Reading a nanobody interface one trial at a time

The target was a DUF3850 domain-containing protein from Thomasclavelia, possibly a single domain of it.

Target sequence: MVHEKLKMKGRHEIMIKTHELDVTASKFSELLESNYKIIKQNDYEQNDYILFREIETVEEEVSYTSKSQLTQIKQIINDEGIKEGYVLAVLNKI

Starting nanobody: QVQLVESGGGLVQAGGSLRLSCAASGRTDNIDAMGWFRQAPGKEREFVAVVWLDNGNTDYAHSVKGRFTISRDNAKNTVYLQMNSLKPEDTAVYYCAVLVRESPGILYWYWGQGTQVTVSS

This is the structural model for those sequences.
Amino acid sequence: MVHEKLKMKGRHEIMIKTHELDVTASKFSELLESNYKIIKQNDYEQNDYILFREIETVEEEVSYTSKSQLTQIKQIINDEGIKEGYVLAVLNKI
Amino acid sequence: QVQLVESGGGLVQAGGSLRLSCAASGRTDNIDAMGWFRQAPGKEREFVAVVWLDNGNTDYAHSVKGRFTISRDNAKNTVYLQMNSLKPEDTAVYYCAVLVRESPGILYWYWGQGTQVTVSS
Repeated sequence: MVHEKLKMKGRHEIMIKTHELDVTASKFSELLESNYKIIKQNDYEQNDYILFREIETVEEEVSYTSKSQLTQIKQIINDEGIKEGYVLAVLNKI
Repeated sequence: QVQLVESGGGLVQAGGSLRLSCAASGRTDNIDAMGWFRQAPGKEREFVAVVWLDNGNTDYAHSVKGRFTISRDNAKNTVYLQMNSLKPEDTAVYYCAVLVRESPGILYWYWGQGTQVTVSS
């Protein structure tokens, strides 16, 4: 409720949702090379942020590396060429 | 609820310097990052700089890299933006921003009221 009200107040909006996604090193590298990423469907909205955090698995234990990338969603595309349950996110890298 | 108060804006000649400050108060135990955004008239609010509180890493918009430096004090509740070699294109309202973690996977950027920076040629 508060988020939706603040989003509708125009330029004085004081908060915007940021989604956190954990990605493997290879998927993180792909992010750095392009402004598009296929991601699992969720409640993404245009102008929301996604914080991608690189993870690694060592001896069955998952941990965060020091790498992350903040992005802003410019567009979410759901087209018949995209795997069911996924969307194409067009991103602006921060 | 977090509250942000920016200060340090003003009028400066091109080539000059300004230092912005932002104090965060209220609930601050769930802040993952502190930073600055700016908005020029008629333009979208844009990222300027961020410092990540867990490791001290910083990131900058390309347009300000090498000229602006973000830093924070030992109390972790105050962030600064040192702006050097200012250009007329840096004219904007500068917003202090904090990235607040509400729950796993859900964070929000919060912005202050902003402070005006005007760079004259």

The starting design lay with its CDR3 alongside a target strand, the backbones of Gly105, Leu107 and Trp109 hydrogen-bonding to target Glu20, Thr18 and Ile16, respectively. Binder Arg101 formed a salt bridge with target Glu20, while Tyr108, Tyr110 and Trp111 gathered around target Met15. Framework residues Phe37 and Phe47 rested on target Tyr49 and Ile94, and Trp52 of CDR2 on target Leu51.

Every structure and outcome here came from computation, not from an assay. Numbering is sequential along each chain rather than by an antibody scheme, and each trial altered the running best, initially the starting design.

Trial 1. Binding strength for the Leu99→Lys and Leu107→Val variant was predicted to be lower than for the running best. Both CDR3 leucines had leaned on target Thr18, with Leu107 also reaching Glu20. The variant could not be placed reliably. A charge or a shorter side chain may have spoiled this snug patch, but the effects were not separated.

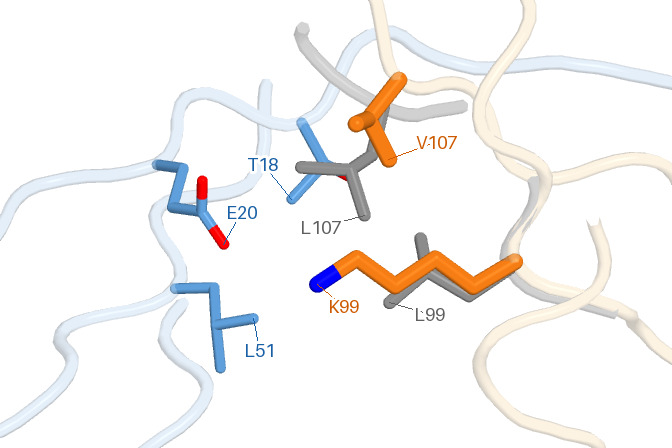
Leu99→Lys and Leu107→Val, overlaid on the earlier pose, with old side chains gray, new ones orange and target Thr18, Glu20 and Leu51 blue. Only one of the repeated predictions is pictured each time, with dashes for its possible hydrogen bonds; a bond that most other predictions lack is treated as absent in the text.

Trial 2. Ile106→Leu with Tyr108→Asp, both in CDR3, was flagged as probably looser than the running best. Ile106 had touched target Lys17, and Tyr108 had covered target Met15, Ile16 and Lys17. No dependable pose emerged. Trading a broad ring for a small carboxylate is the more drastic change, although the accompanying leucine cannot be cleared.

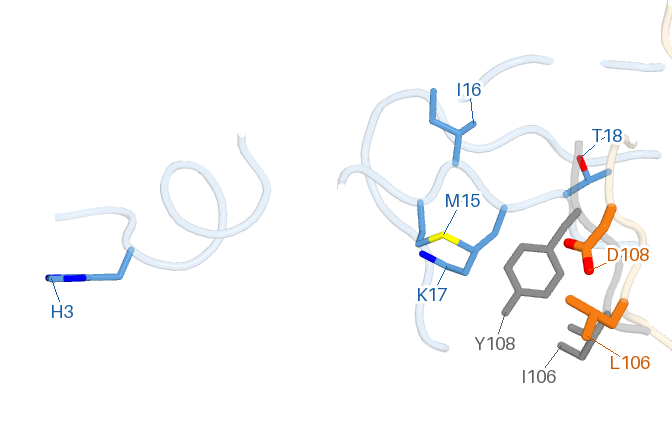
Ile106→Leu and Tyr108→Asp near target Met15, Ile16 and Lys17.

Trial 3. The Leu99→Phe variant's affinity was estimated to be lower than that of the running best. Leucine had rested against target Thr18, and with phenylalanine the binder's position became uncertain. Perhaps the ring lacked room among the neighbours it had in this design.

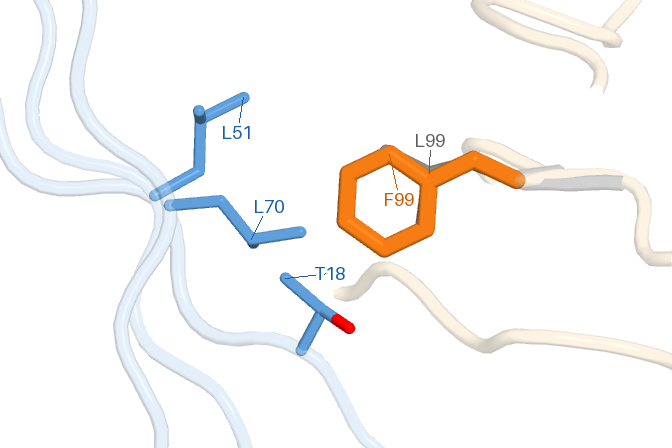
Leu99→Phe, overlaid on the earlier pose, with target Thr18, Leu51 and Leu70.

Trial 4. With Trp52→Met in CDR2 and Tyr110→Val in CDR3, the binder's modelled hold on the target loosened. The original rings had met target Leu51 and Met15, respectively. Both replacements were hydrophobic but offered less surface, a possible reason why no convincing complex formed.

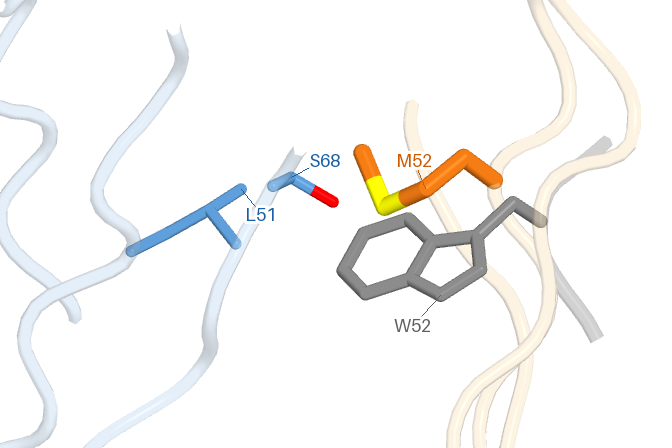
Trp52→Met with target Leu51 and Ser68.

Trial 5. Following Leu107→Trp and Tyr108→Asp, the target was expected to be bound worse than by the running best. The pose was again unresolved. A bulky indole replaced the leucine beside target Thr18 and Glu20, and the ring over target residues 15 to 17 vanished. Aspartate had now appeared in two losing pairs, which was suggestive but not conclusive.

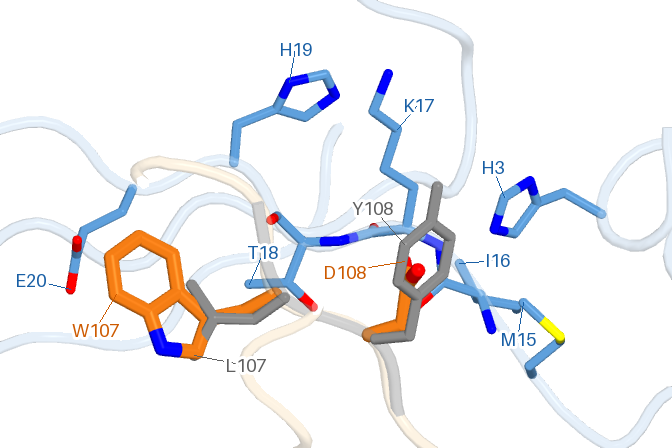
Leu107→Trp and Tyr108→Asp, overlaid on the earlier pose, along target Met15 to Glu20.

Trial 6. Asn57→Ala in CDR2, with Gly105→Arg and Trp109→Leu in CDR3, likely made a tighter binder than the running best, by prediction. Arg105 kept the backbone hydrogen bond to target Glu20 and added salt bridges to Glu20 and Asp22, a natural match for this acidic patch. Leu109 retained target Tyr49 but gave up Leu70 and the backbone bond to Ile16. Position 57 still only grazed target Ser66.

The binder also shifted: Phe37 gained target Leu70 and Ile94, Trp52 gained target Arg53, Phe47 left target Ile94, and Leu99 and Leu107 eased off target Thr18. No one substitution could take the credit, and all three were carried forward.

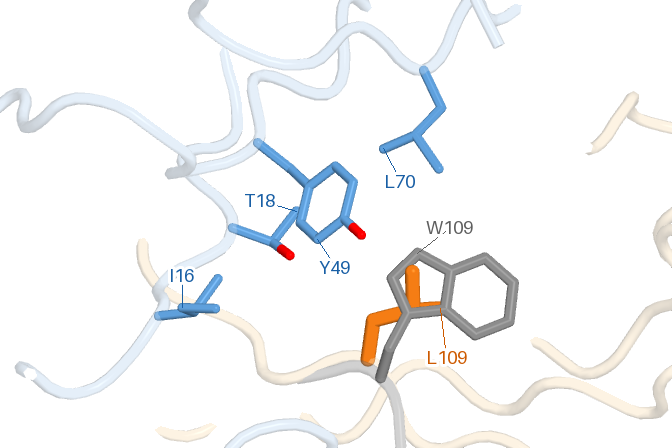
Trp109→Leu with target Ile16, Thr18, Tyr49 and Leu70.

Trial 7. Binding strength for Leu99→Phe, on this new background, was predicted to be higher than for the running best. Leucine had only brushed target Thr18 and Leu51, whereas the ring settled against both and reached Leu70. Binder Leu107 also regained its packing against target Thr18. The substitution that lost in trial 3 was now kept, plausibly because removing Trp109 or shifting the pose had opened space near target Leu70.

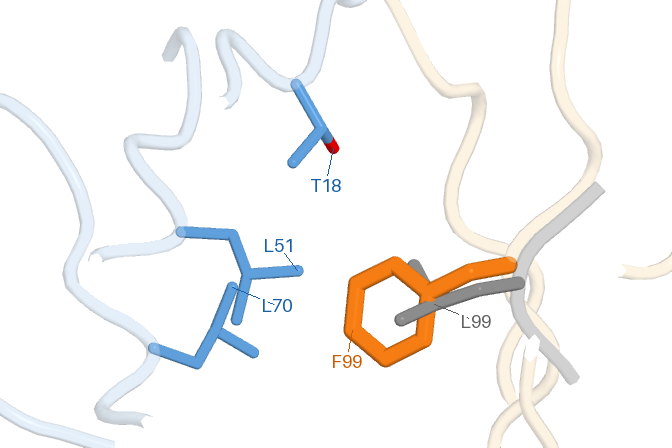
Leu99→Phe with target Thr18, Leu51 and Leu70.

Trial 8. Asp59→Trp in CDR2 was flagged as probably indistinguishable from the running best in predicted binding. Aspartate had touched target Ser66. Tryptophan spread across Ser66, Lys67 and Ser68 and hydrogen-bonded to the Ser68 backbone. The added contacts brought no evident gain, and Asp59 stayed.

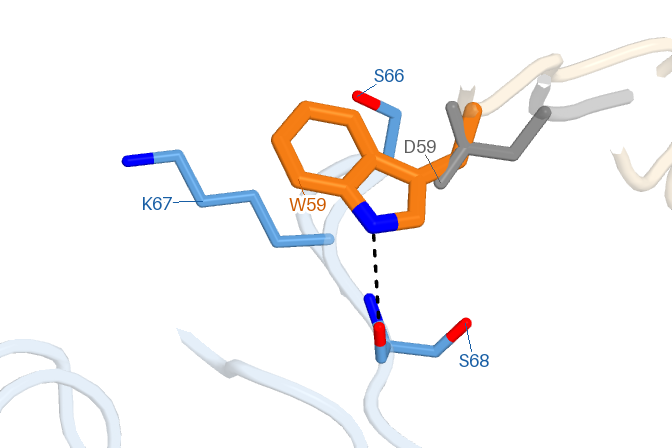
Asp59→Trp with target Ser66, Lys67 and Ser68.

Trial 9. The affinity of the Arg105→Gly and Leu109→Asn variant was estimated to be far lower than that of the running best. No trustworthy pose was found. Glycine could not bridge to target Glu20 and Asp22, and asparagine put a polar amide where leucine had met target Tyr49. Either loss could have mattered.

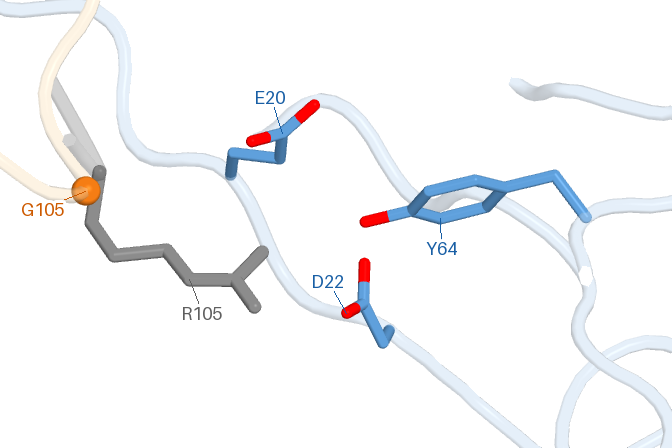
Arg105→Gly with target Glu20, Asp22 and Tyr64.

Trial 10. With Ala57→His and Asp59→His in CDR2 and Tyr108→Leu in CDR3, the predicted hold loosened greatly. The CDR2 residues had lain by target Ser66, and Tyr108 against target Ile16 and Lys17. The variant had no reliable placement. Since position 59 had accepted tryptophan, bulk there seemed a less likely cause than the lost tyrosine, though neither histidine was tested alone.

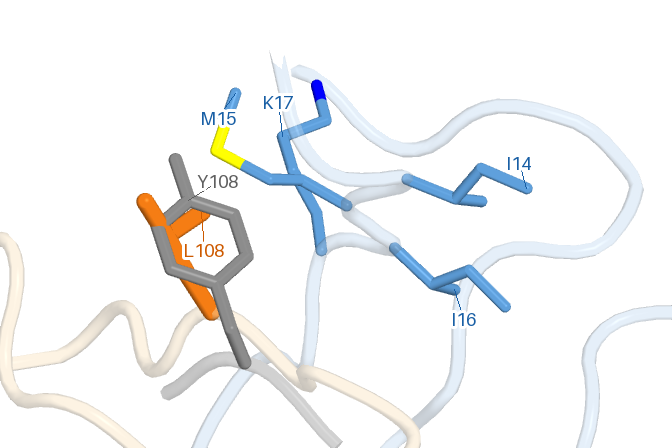
Tyr108→Leu with target Ile14, Met15, Ile16 and Lys17.

Trial 11. Following Pro104→Ser, Arg105→Pro and Tyr108→His in CDR3, the target was expected to be bound much worse than by the running best. The complex was left undetermined. Pro104 had scarcely met target Glu20, but Arg105 had engaged it through both side chain and backbone. Proline has neither a charge nor a backbone NH, and histidine offers target Ile16 and Lys17 a smaller ring, so several causes were plausible.

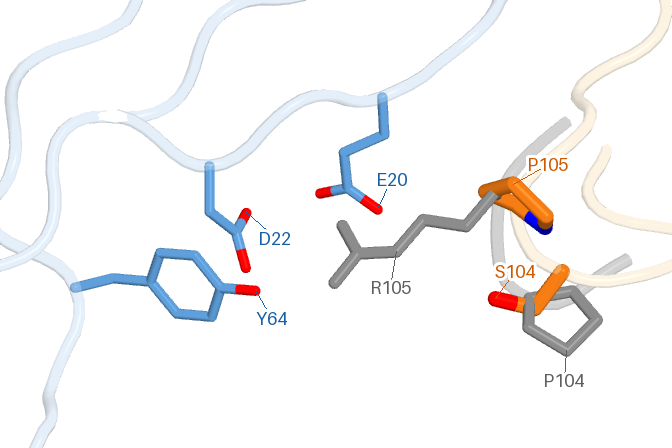
Pro104→Ser and Arg105→Pro with target Glu20, Asp22 and Tyr64.

Trial 12. Trp52→Phe with Pro104→Asp likely made the binder tighter than the running best in the model. Phe52 kept target Arg53 and exchanged Leu51 for Ser68, while Asp104, like the proline, hardly touched target Glu20. Binder Ala57 closed on target Ser66, and binder Arg101 no longer sat near target Arg53. Relief of that repulsion may have helped. Both substitutions were carried forward, their shares unknown.

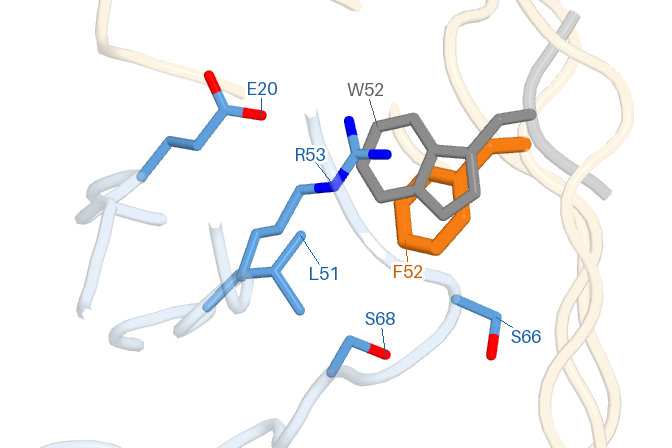
Trp52→Phe with target Leu51, Arg53, Ser66 and Ser68.

Trial 13. Binding strength for the Phe52→Tyr, Arg101→Lys and Arg105→Gly variant was predicted to be far lower than for the running best. No credible pose remained. Phe52 had lain against target Arg53 and Ser68, and both CDR3 arginines had formed salt bridges with target Glu20. Lysine preserves charge but glycine does not, so weaker pairing with the acidic patch was a reasonable suspect.

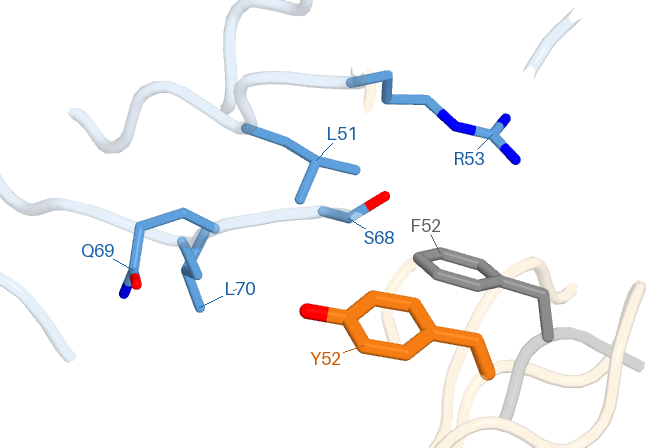
Phe52→Tyr with target Leu51, Arg53 and Ser68.

Trial 14. Leu107→Gln with Leu109→Ile was flagged as probably much looser than the running best. Gln107 kept the backbone hydrogen bond to target Thr18 but lost the side-chain packing there. Ile109 added target Thr18 and Leu70 to the Tyr49 contact. The polar glutamine may have suited Thr18 poorly, or the branched isoleucine may have crowded binder Phe99, which touched the same surface.

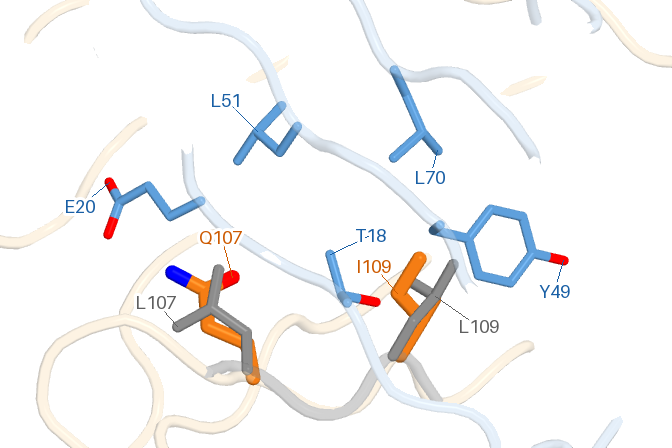
Leu107→Gln and Leu109→Ile with target Thr18, Tyr49 and Leu70.

Trial 15. The Phe52→Tyr variant's affinity was estimated to be close to that of the running best. Tyrosine stayed against target Arg53 and replaced packing against Ser68 with a hydrogen bond, while binder Arg101 again approached target Arg53. Phe52 was retained. This neutral result pointed to the arginine substitutions as the likely trouble in trial 13.

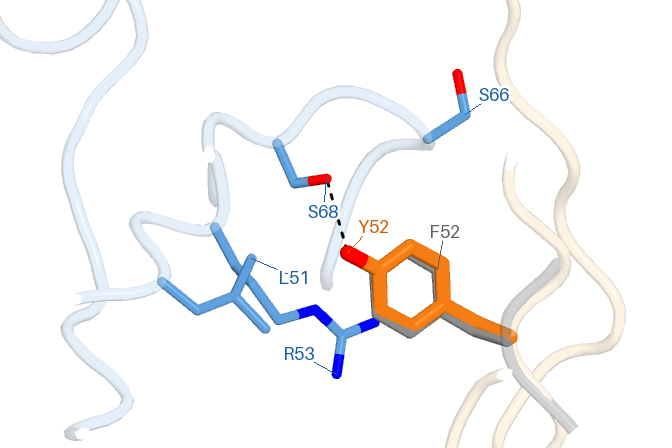
Phe52→Tyr with target Leu51, Arg53, Ser66 and Ser68.

Trial 16. With Leu107→Phe and Leu109→Trp, the computed hold loosened sharply. The leucines had rested on target Thr18 and Tyr49, respectively, and the variant could not be positioned with confidence. Trp109 had been accommodated beside Leu99 at the start, but with Phe99 present, further large rings may have overfilled the space. Trial 3 also combined Phe99 with Trp109, which fits this reading.

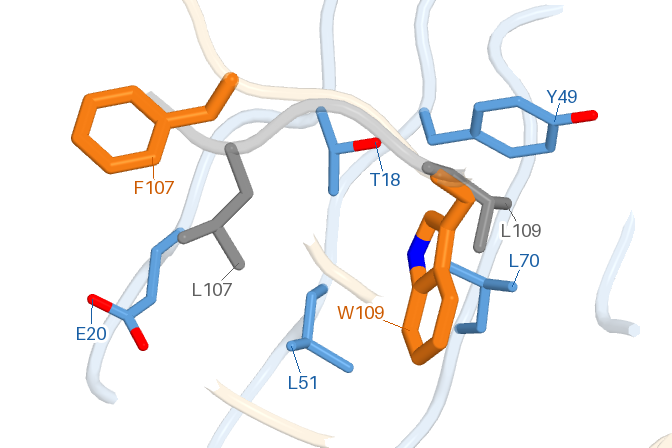
Leu107→Phe and Leu109→Trp, overlaid on the earlier pose, with target Thr18, Tyr49 and Leu70.

Trial 17. Following Asp32→Ala in CDR1 and Phe52→Trp in CDR2, the target was expected to be bound better than by the running best. Asp32 had sat near the like-charged target Glu20, whereas alanine made no lasting contact. Trp52 regained target Leu51 in place of Ser68 and kept Arg53, and binder Tyr110 picked up target His3. Removing a repulsion is an appealing explanation, but it was not isolated. Both substitutions were kept.

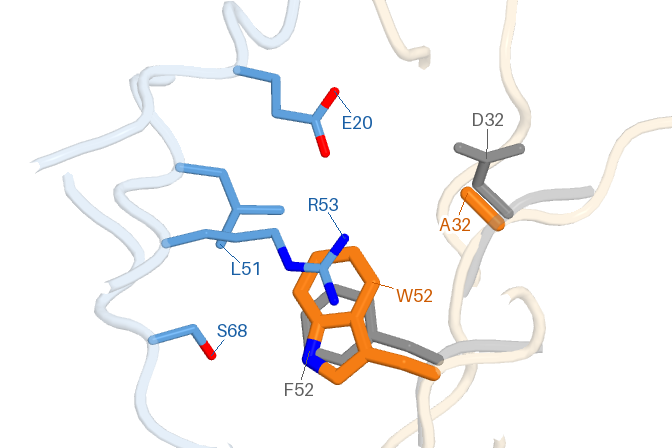
Asp32→Ala and Phe52→Trp with target Glu20, Leu51, Arg53 and Ser68.

Trial 18. Glu102→Pro in CDR3 likely made a far looser binder than the running best, by prediction. Neither residue touched the target consistently, so the effect was presumably indirect, with proline constraining the loop. Binder Phe99, Arg105 and Tyr108 lost packing against target Thr18, Glu20 and Ile16, respectively. Leu107 gained target Glu20 and Leu109 a backbone bond to target Ile16, apparently without compensating. Glu102 stayed.

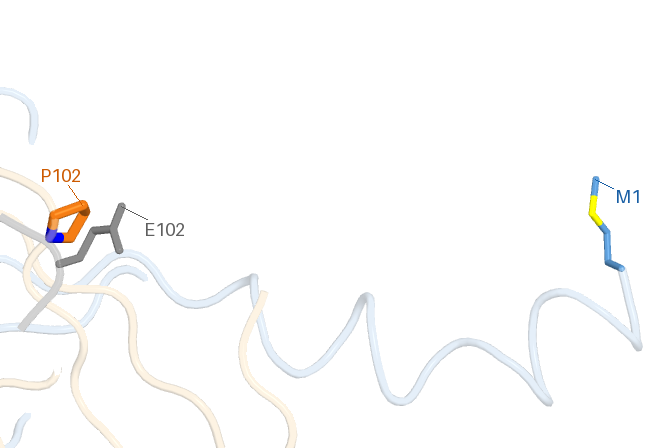
Glu102→Pro with target Met1.

Trial 19. Binding strength for the Leu109→Gly variant was predicted to be lower than for the running best. Leucine's contact with target Tyr49 disappeared, and glycine merely skimmed target Thr18. The pose shifted, with binder Phe99 losing target Leu51 and binder Tyr110 moving from target His3 to Met15. The leucine side chain thus seemed to help seat the loop, and it was retained.

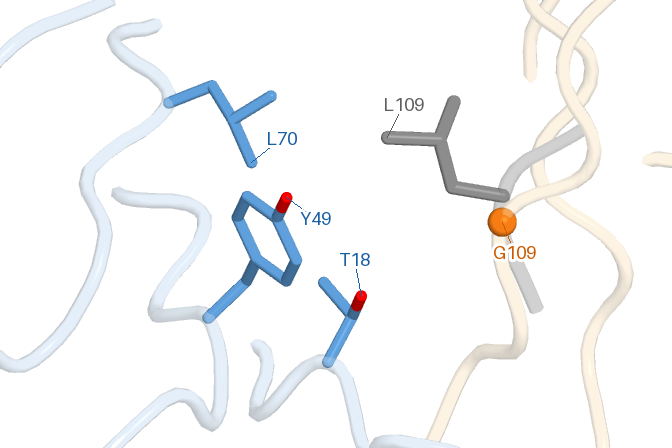
Leu109→Gly with target Thr18, Tyr49 and Leu70.

The best design overall came from trial 17. It carried Asp32→Ala, Asn57→Ala, Leu99→Phe, Pro104→Asp, Gly105→Arg and Trp109→Leu, with Trp52 restored. Its interface was modelled confidently, and its predicted binding was far better than at the start.

Final sequence: QVQLVESGGGLVQAGGSLRLSCAASGRTDNIAAMGWFRQAPGKEREFVAVVWLDNGATDYAHSVKGRFTISRDNAKNTVYLQMNSLKPEDTAVYYCAVFVRESDRILYLYWGQGTQVTVSS

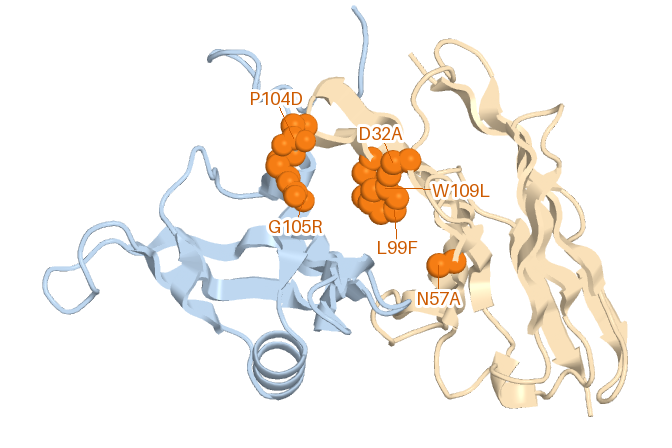
The whole final complex, with the target pale blue, the binder pale orange and side chains that differ from the start as orange spheres.

For this target, the predictions favor a CDR3 whose backbone at 105 and 107 pairs with target Glu20 and Thr18. They favor arginines at 101 and 105 facing the acidic patch of target Glu20 and Asp22, and a neutral residue at nearby position 32. Over target Thr18, Tyr49, Leu51 and Leu70, the preferred combination is Phe99 with leucines at 107 and 109, supported by framework Phe37. Tyr108 covers target His3, Ile16 and Lys17, with binder Ile106 and Tyr110 alongside. In CDR2, an aromatic ring at 52 and the salt-bridging Asp54 suit target Arg53, while extra bulk at 59 offers no evident benefit.

The predictions argue against proline at 102, glycine at 109, and pairing Phe99 with Trp109. Replacing Leu107, Tyr108 or either arginine also looks unfavorable, although that evidence came only from combined substitutions.